Interviewer: The target is a response regulator transcription factor from an unclassified Lebetimonas, possibly a single domain of it.

Target sequence: MKINNIDILNILSDKKVLYAEDEDGIRNKVIDILEIFFERVVAVCNGKEAVEEMSFGNYDVLIFDICMPNMDGLDAVKKIRKKNKKIPVIILSAHTEQNYLWRAIELKITKFLIKPFDKNNFLKALEKVALELVDYNMNIKLKNGCIYNPAKKTVSYGNKNINLSKKESRLLEFLIQNANKVVSFDEISNYVWEYEYPSKEAVKSLVKEIRRKIGSQNIKNIYSIGYIFEI

Starting minibinder: SSFEELAELFRILERRARRVINMPFIDEDDVDEMLDIIFEFQDLAENGDPDDEEDEAEMERLIDKLIDALFEAKEKHRERRQ

In silico complex, binder last:
């Protein structure tokens, strides 16, 4: 399936990307593109920093150059994949050596992009990432007949469509990703409020707004800890 | 993909565009182009018909145009500072 730049922007506009590239000129050029589409771009200079950054931040997309000192991009992905099996990954490479391609297949890399690449080829890689983040044709069925569309950021009941705010969509995505597992106030804060430190009341208020839009049947309170999303 | 959805998406791009417009030594022609696109979209969002497919198509065109203008302005600005 193909999607246009508007769809890519809509899907990526509330997402965070971790980008690893040791060459300053290339890194800055790619950041320029990424900042148009992503809510937040965090750029690091090598694979070790990328792995360390995953310990402190939450990321939706990884974009790693393969050839970096100390730890190549595929080794960094391998380490990250131990805890994050589904995060979409773009690998950038100057070479198409068979060893890299086999390793990329094993790690389920979203796109292997050969340098040099132009804007249009990079945008095609972002298209693949956006489609992987959401099944563009897939509606997610919630309890009581509510249907969530991640690509459009809407919930619907039959013929009615209700738009979700950026934070509401982000929260609902996080809850669905962690369905049937307890998530804490702090986990929700970190995923939804990037640079901010929201109060517990702000988190509770956002959950209240989602309950108004999808009904209360999917979200249960876990006393003094957080919430569980039941599908 | 409604008129409201396109308007919200444009607000996101507009904020990103205004940060670029405010960068030191940004090319004035690029600033003018981005501001023209922003003004044209704002006029359409205020005065357009939410049910008119032609107005929605024009909103989509202006969003694409602003994406391209942002990319060009950021690339030109980066090259000049090297």
């Amino acid at each position: 399936m193909k999607i246009n730049n508007i769809d890519i922007l809509n899907i990526l506009s509330d997402k965070k990307v971790l980008y690893a590239e040791d060459e300053d000129g290339i890194r800055n050029k790619v950041i320029d593109i990424l900042e148009i589409f992503f809510e937040r771009v965090v750029a690091v200079c090598n694979g070790k920093e990328a792995v360390e950054e995953m310990s402190f931040g939450n990321y939706d997309v990884l974009i790693f150059d393969i050839c970096m000192p100390n730890m190549d991009g595929l080794d960094a992905v391998k380490k990250i994949r131990k805890k994050n099996k589904k995060i979409p990954v773009i690998i950038l490479s100057a070479h198409t050596e068979q060893n890299y391609l086999w390793r990329a297949i094993e790690l389920k890399i979203t796109k292997f992009l050969i340098k040099p690449f132009d804007k249009n080829n990079f945008l095609k890689a972002l298209e693949k990432v956006a489609l992987e983040l959401v099944d563009y044709n897939m509606n997610i069925k919630l309890k009581n007949g509510c249907i969530y569309n991640p690509a459009k950021k809407t919930v619907s009941y039959g013929n009615k469509n209700i738009n979700l705010s950026k934070k509401e969509s982000r929260l609902l995505e996080f809850l669905i990703q962690n369905a049937n597992k307890v998530v804490s106030f702090d986990e929700i804060s970190n995923y939804v409020w990037e640079y901010e430190y929201p109060s517990k009341e702000a988190v509770k208020s956002l959950v209240k707004e989602i309950r108004r839009k999808i009904g209360s049947q999917n979200i249960k309170n876990i006393y003094s800890i957080g919430y569980i999303f039941e599908i | 993909s409604s008129f409201e959805e396109l308007a919200e998406l444009f607000r996101i791009l507009e904020r990103r565009a205004r940060r670029v417009i405010n960068m030191p030594f940004i090319d004035e022609d690029d600033v003018d182009e981005m501001l023209d696109i922003i003004f044209e979209f704002q006029d359409l969002a205020e005065n357009g018909d939410p049910d008119d497919e032609e107005d929605e198509a024009e909103m989509e065109r202006l969003i694409d145009k602003l994406i391209d203008a942002l990319f060009e302005a950021k690339e030109k600005h980066r090259e000049r500072r090297q």

Designer: Every structure here is a computed model of target and binder, and every binding outcome is a prediction, not a measurement.

Interviewer: In the model, does the binder mutation p.Leu13Arg tighten or loosen the complex?

Designer: It loosens it greatly. Leu13, on the binder's first helix, rests against target Leu9, and with arginine no reliable binding arrangement emerges. This hydrophobic contact probably cannot accommodate a charge. The starting design remains our reference, the best so far.

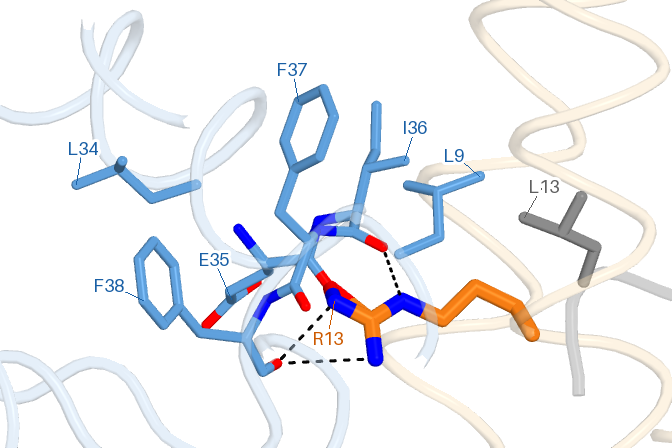
p.Leu13Arg, with the old side chain gray, the new one orange, and target residues including Leu9, Ile36 and Phe37 blue. Here and below, any dashes link polar atoms that lie close in one sampled model; the description keeps to bonds found in a majority of the models.

Interviewer: What is the expected affinity change for p.Ile67Leu?

Designer: A large decrease. Ile67, on the binder's third helix, only grazes target Asn5, Leu9, Ile36 and Phe37, yet the leucine variant cannot be placed with confidence. Side-chain branching may matter, but such light contacts don't explain so large a loss.

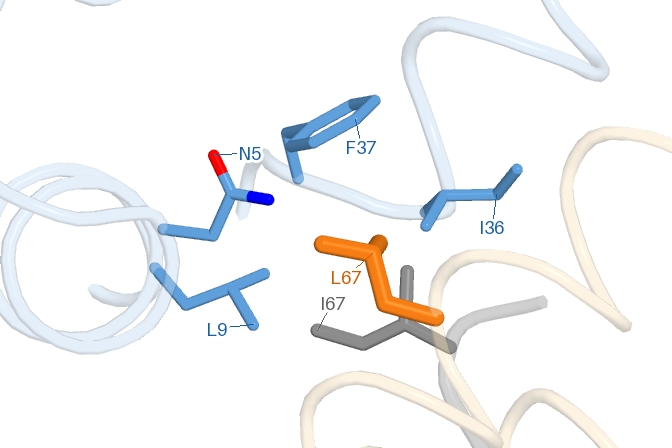
p.Ile67Leu beside target Asn5, Leu9, Ile36 and Phe37.

Interviewer: Say whether p.Lys74Asn raises predicted binding.

Designer: It doesn't; binding is flat, so the reference stays. Asparagine keeps the contact with target Asp32 but loses lysine's salt bridge to target Glu35. Binder Arg16 and Arg78 also lose salt bridges. Perhaps compensating, Arg16 gains hydrogen bonds to the target backbone, and binder Arg19 meets Glu35.

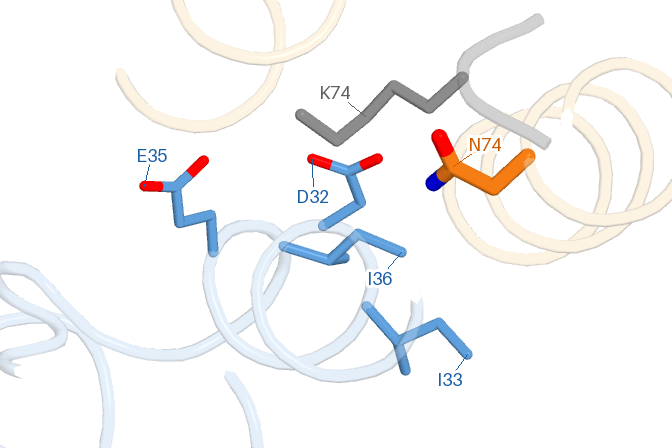
p.Lys74Asn with target Asp32, Ile33, Glu35 and Ile36.

Interviewer: Does p.Asp64Glu tighten or loosen the modelled complex?

Designer: It tightens it, and this variant becomes the reference. Aspartate lies against target Ile6. Glutamate, with the same charge and one more carbon, keeps that contact and also reaches target Asn5, forming a hydrogen bond. The reach may help, though this trial doesn't establish that the bond is responsible.

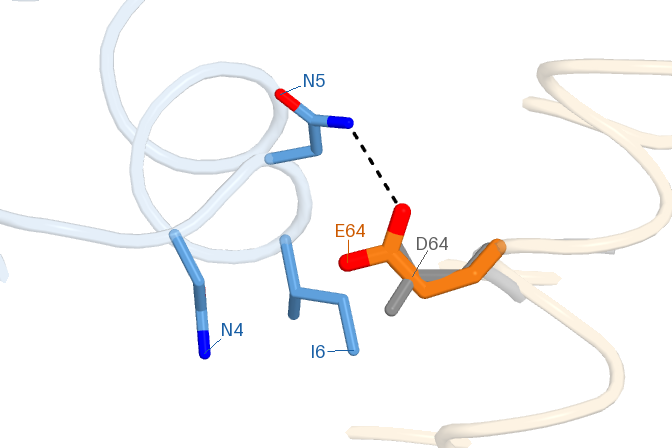
p.Asp64Glu near target Asn4, Asn5 and Ile6.

Interviewer: What affinity change is expected for p.Arg81Gln?

Designer: None to speak of, and arginine stays. Near the end of the binder's third helix, neither side chain makes lasting contact with the target.

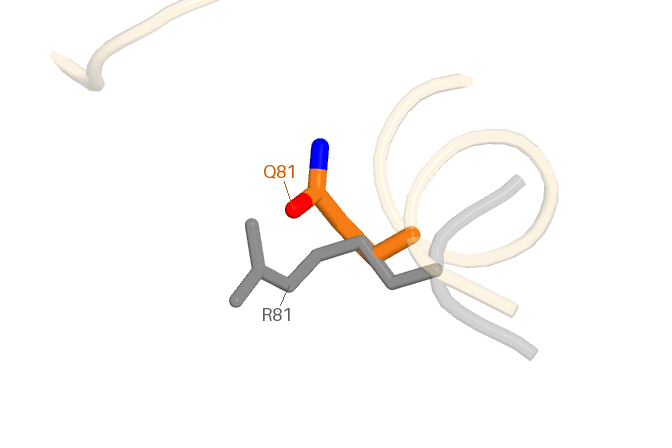
p.Arg81Gln, with no target residue close enough to draw.

Interviewer: Does p.Lys74Asn raise predicted binding now that the binder carries Glu64?

Designer: It doesn't; it lowers it. The bridge to target Glu35 disappears, asparagine only brushes target Asp32 and Ile36, and binder Arg78 loses its bridge to Asp32. Binder Phe71 gains target Phe122 and Leu123, but the earlier gains by Arg16 and Arg19 don't recur, which may explain the different result.

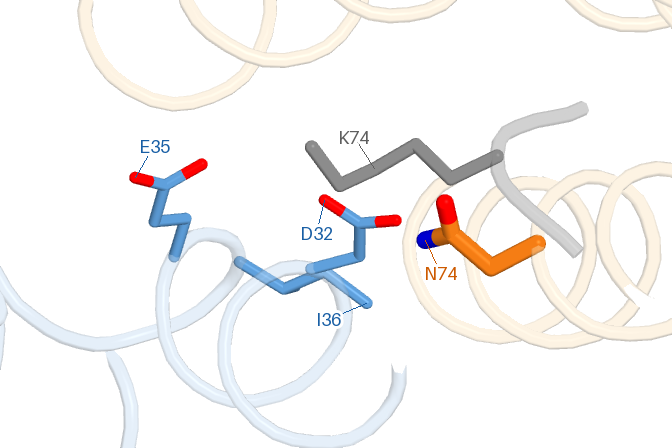
p.Lys74Asn beside target Asp32, Glu35 and Ile36.

Interviewer: In the model, is the complex tighter or looser with p.Ile63Asn?

Designer: Far looser. Binder Ile63 sits against target Ile6, and the asparagine variant finds no convincing way to dock. A polar amide is presumably a poor partner for that hydrocarbon side chain.

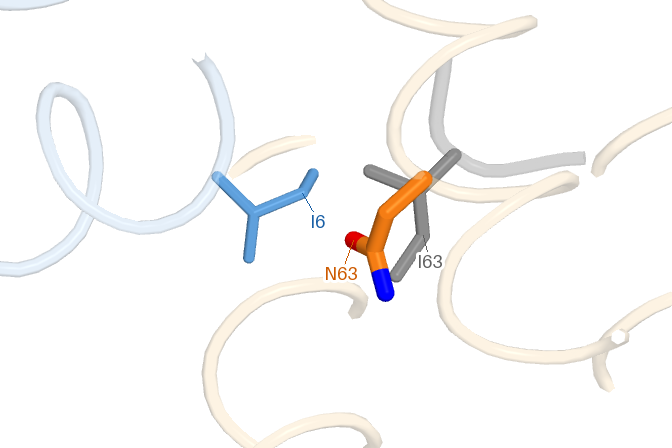
p.Ile63Asn next to target Ile6.

Interviewer: What is the expected affinity change for p.Phe71Asn?

Designer: A large decrease. The binder's ring lies against target Ile33, Ile36 and Lys119, whereas asparagine leaves the binder's placement uncertain. The cause could be lost bulk or a polar group in a largely nonpolar patch.

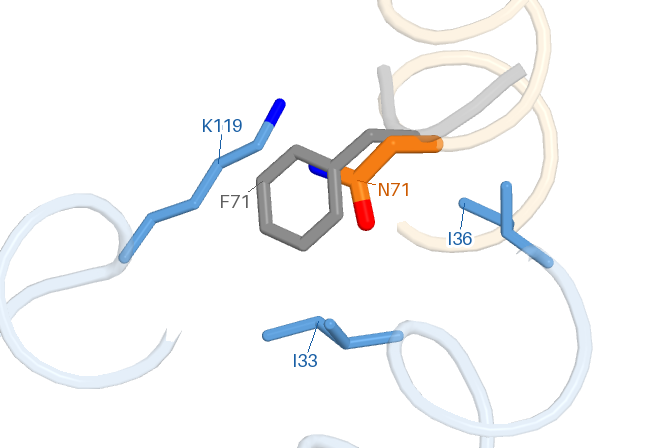
p.Phe71Asn among target Ile33, Ile36 and Lys119.

Interviewer: Say whether p.Glu64Ser raises computed binding.

Designer: It doesn't; binding is about level, and Glu64 stays. Serine gives up the contact and hydrogen bond with target Asn5 and only skims target Ile6. That bond therefore looks dispensable, and glutamate's earlier gain may owe more to removing aspartate.

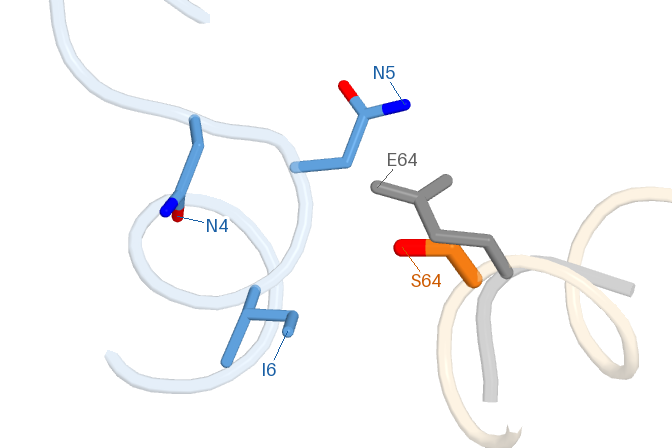
p.Glu64Ser with target Asn4, Asn5 and Ile6.

Interviewer: Does p.Leu70Trp tighten or loosen the predicted complex?

Designer: It loosens it. Leucine, on the third helix, contacts target Ile36, and tryptophan adds target Glu35. However, binder Ile12 loses target Ser13, and binder Arg16 loses its hydrogen bond to the backbone of target Phe37. The bulky ring may nudge the first helix out of position.

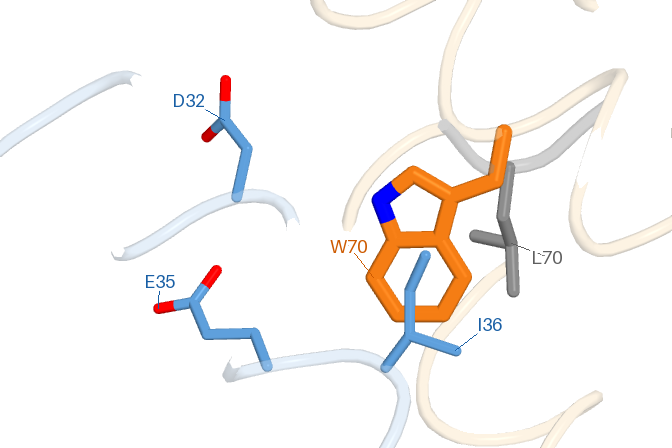
p.Leu70Trp near target Asp32, Glu35 and Ile36.

Interviewer: What affinity change is expected for p.Leu70Met?

Designer: An increase, making this the new reference. Methionine retains leucine's contact with target Ile36, and binder Ile67 now settles against that residue too. A flexible, unbranched chain plausibly lets its neighbour fit more closely.

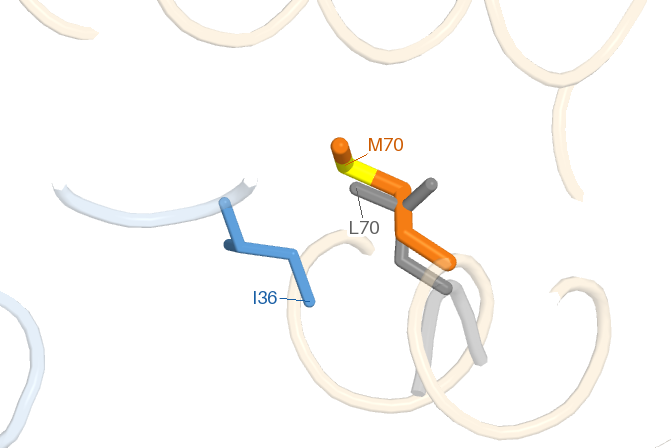
p.Leu70Met beside target Ile36.

Interviewer: Say whether p.Phe71Ala raises predicted binding.

Designer: It doesn't; binding is flat, and the reference holds. Alanine loses target Ile33 and scarcely reaches target Ile36 and Lys119, while binder Lys74 gains a hydrogen bond to the backbone of target Asp32. The ring seems unnecessary, suggesting that asparagine's problem is polarity, although the reference has changed since that trial.

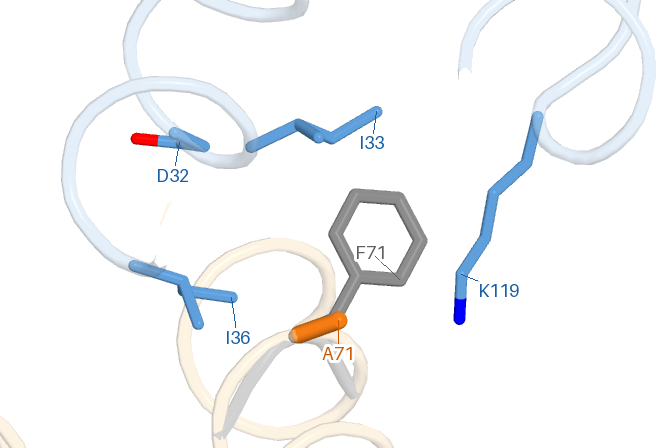
p.Phe71Ala with target Asp32, Ile33, Ile36 and Lys119.

Interviewer: In the model, does p.Leu6Tyr tighten or loosen the complex?

Designer: It loosens it. Leu6, on the binder's first helix, lightly touches target Ile6, and tyrosine makes fuller contact there. The contacts don't explain the decline.

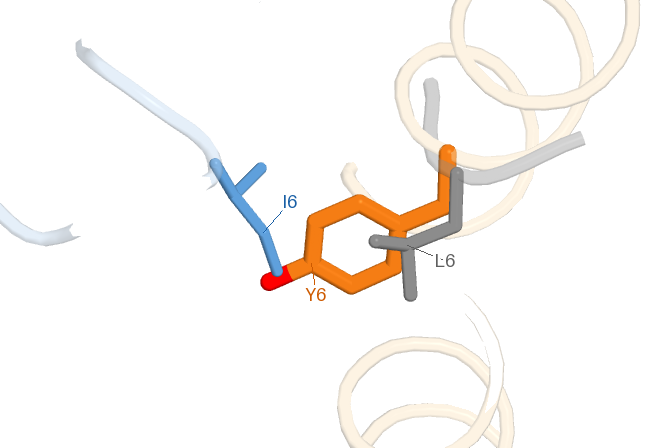
p.Leu6Tyr next to target Ile6.

Interviewer: What is the expected affinity change for p.Phe71Met?

Designer: An increase, so Met71 joins Glu64 and Met70 in the reference. On the target, methionine gives up Ile33, keeps Ile36 and Lys119, and adds Phe37 and Leu123. Binder Lys74 gains the backbone bond to Asp32, while binder Asp68 loses its salt bridge to Lys119. Since alanine brings that same bond without benefit, a better hydrophobic fit is the likelier explanation.

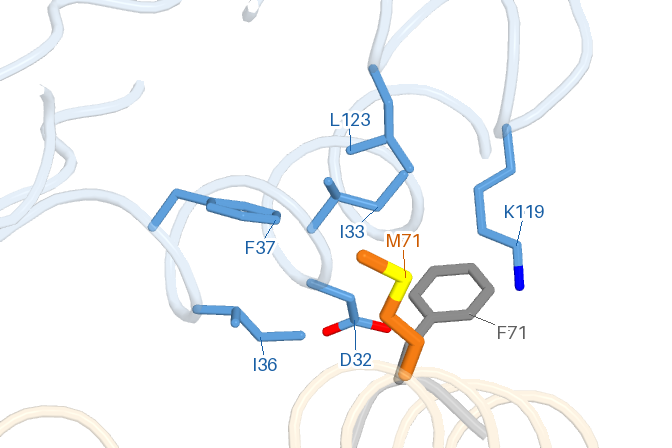
p.Phe71Met among target Ile33, Ile36, Phe37, Lys119 and Leu123.

Interviewer: Does p.Glu60Ala raise computed binding?

Designer: It doesn't; binding hardly moves, and glutamate stays. Binder Glu60 leans on target Ile6, which alanine only grazes, so that contact appears to contribute little.

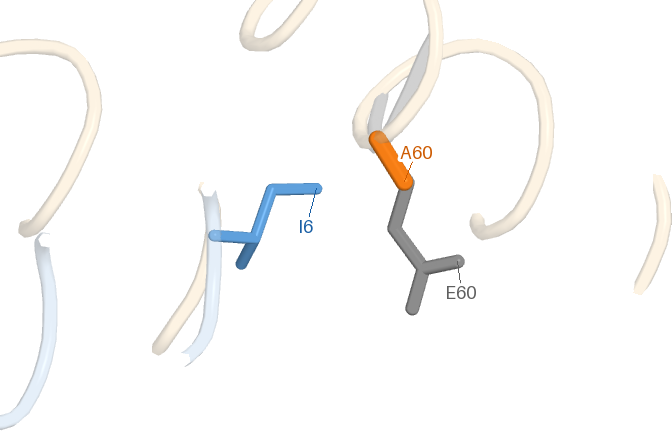
p.Glu60Ala near target Ile6.

Interviewer: Does p.Lys74Met tighten or loosen the modelled complex?

Designer: It loosens it. Methionine keeps target Asp32 and Ile36 and adds Ile33, but cannot form lysine's bridge to Glu35 or its backbone bond to Asp32. Binder Ile67 and Met71 also lose Ile36, and binder Arg78 loses target Asn28. Gains elsewhere, including salt bridges from binder Arg19 and Asp68, apparently fail to compensate.

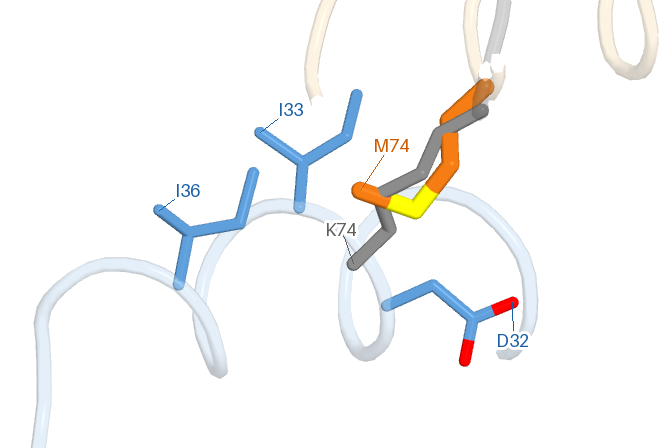
p.Lys74Met with target Asp32, Ile33 and Ile36, the old binder laid onto the new pose.

Interviewer: What affinity change is expected for p.Leu9Asn?

Designer: A decrease. Leu9, on the binder's first helix, contacts the target's own Leu9 and Asn10. Asparagine keeps only Asn10, so losing the hydrophobic contact between the leucines is the probable cost.

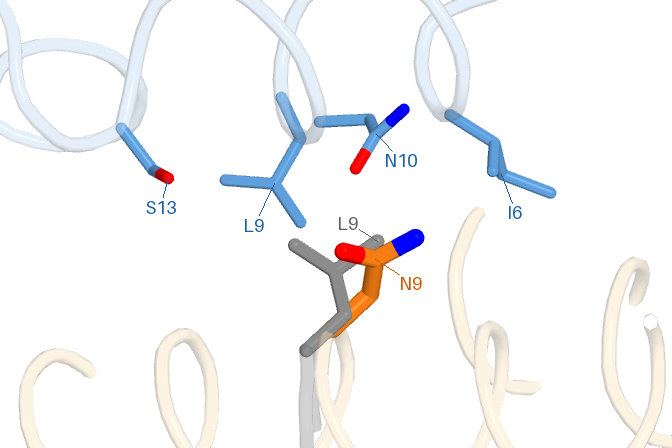
p.Leu9Asn beside target Ile6, Leu9, Asn10 and Ser13.

Interviewer: Which design comes out best overall?

Designer: The one carrying p.Asp64Glu, p.Leu70Met and p.Phe71Met. It is predicted to bind far better than the start, with a confidently modelled interface.

Final sequence: SSFEELAELFRILERRARRVINMPFIDEDDVDEMLDIIFEFQDLAENGDPDDEEDEAEMERLIEKLIDAMMEAKEKHRERRQ

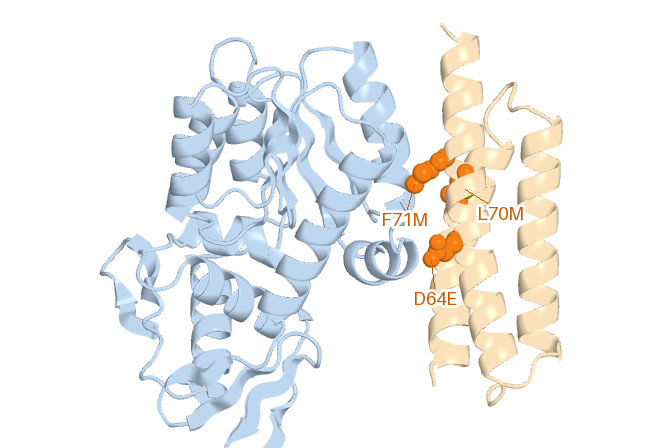
The whole final complex, with the target pale blue, the binder pale orange, and side chains that differ from the start as orange spheres.

Interviewer: What does this target want from a binder?

Designer: The predictions favor a well-fitted hydrophobic core. Binder Leu9 and Leu13 cover target Leu9, and binder Ile63 covers target Ile6. Binder Ile67, Met70 and Met71 gather around target Ile36, with Met71 extending to target Phe37 and Leu123. At both 70 and 71, flexible methionine does better than the aromatic residue tried.

Around that core, they favor lysine at binder position 74, facing the target's acidic Asp32 and Glu35, and glutamate or serine over aspartate at 64. Binder Arg16 bonds to the target backbone and binder Arg78 pairs with Asp32, though neither is tested directly. Positions 60 and 81 tolerate the substitutions tried.

They disfavor asparagine at binder positions 9, 63 and 71, arginine at 13, and even the conservative swap to leucine at 67. Tyrosine at 6 and tryptophan at 70 are also best avoided, since both add local contact yet weaken predicted binding.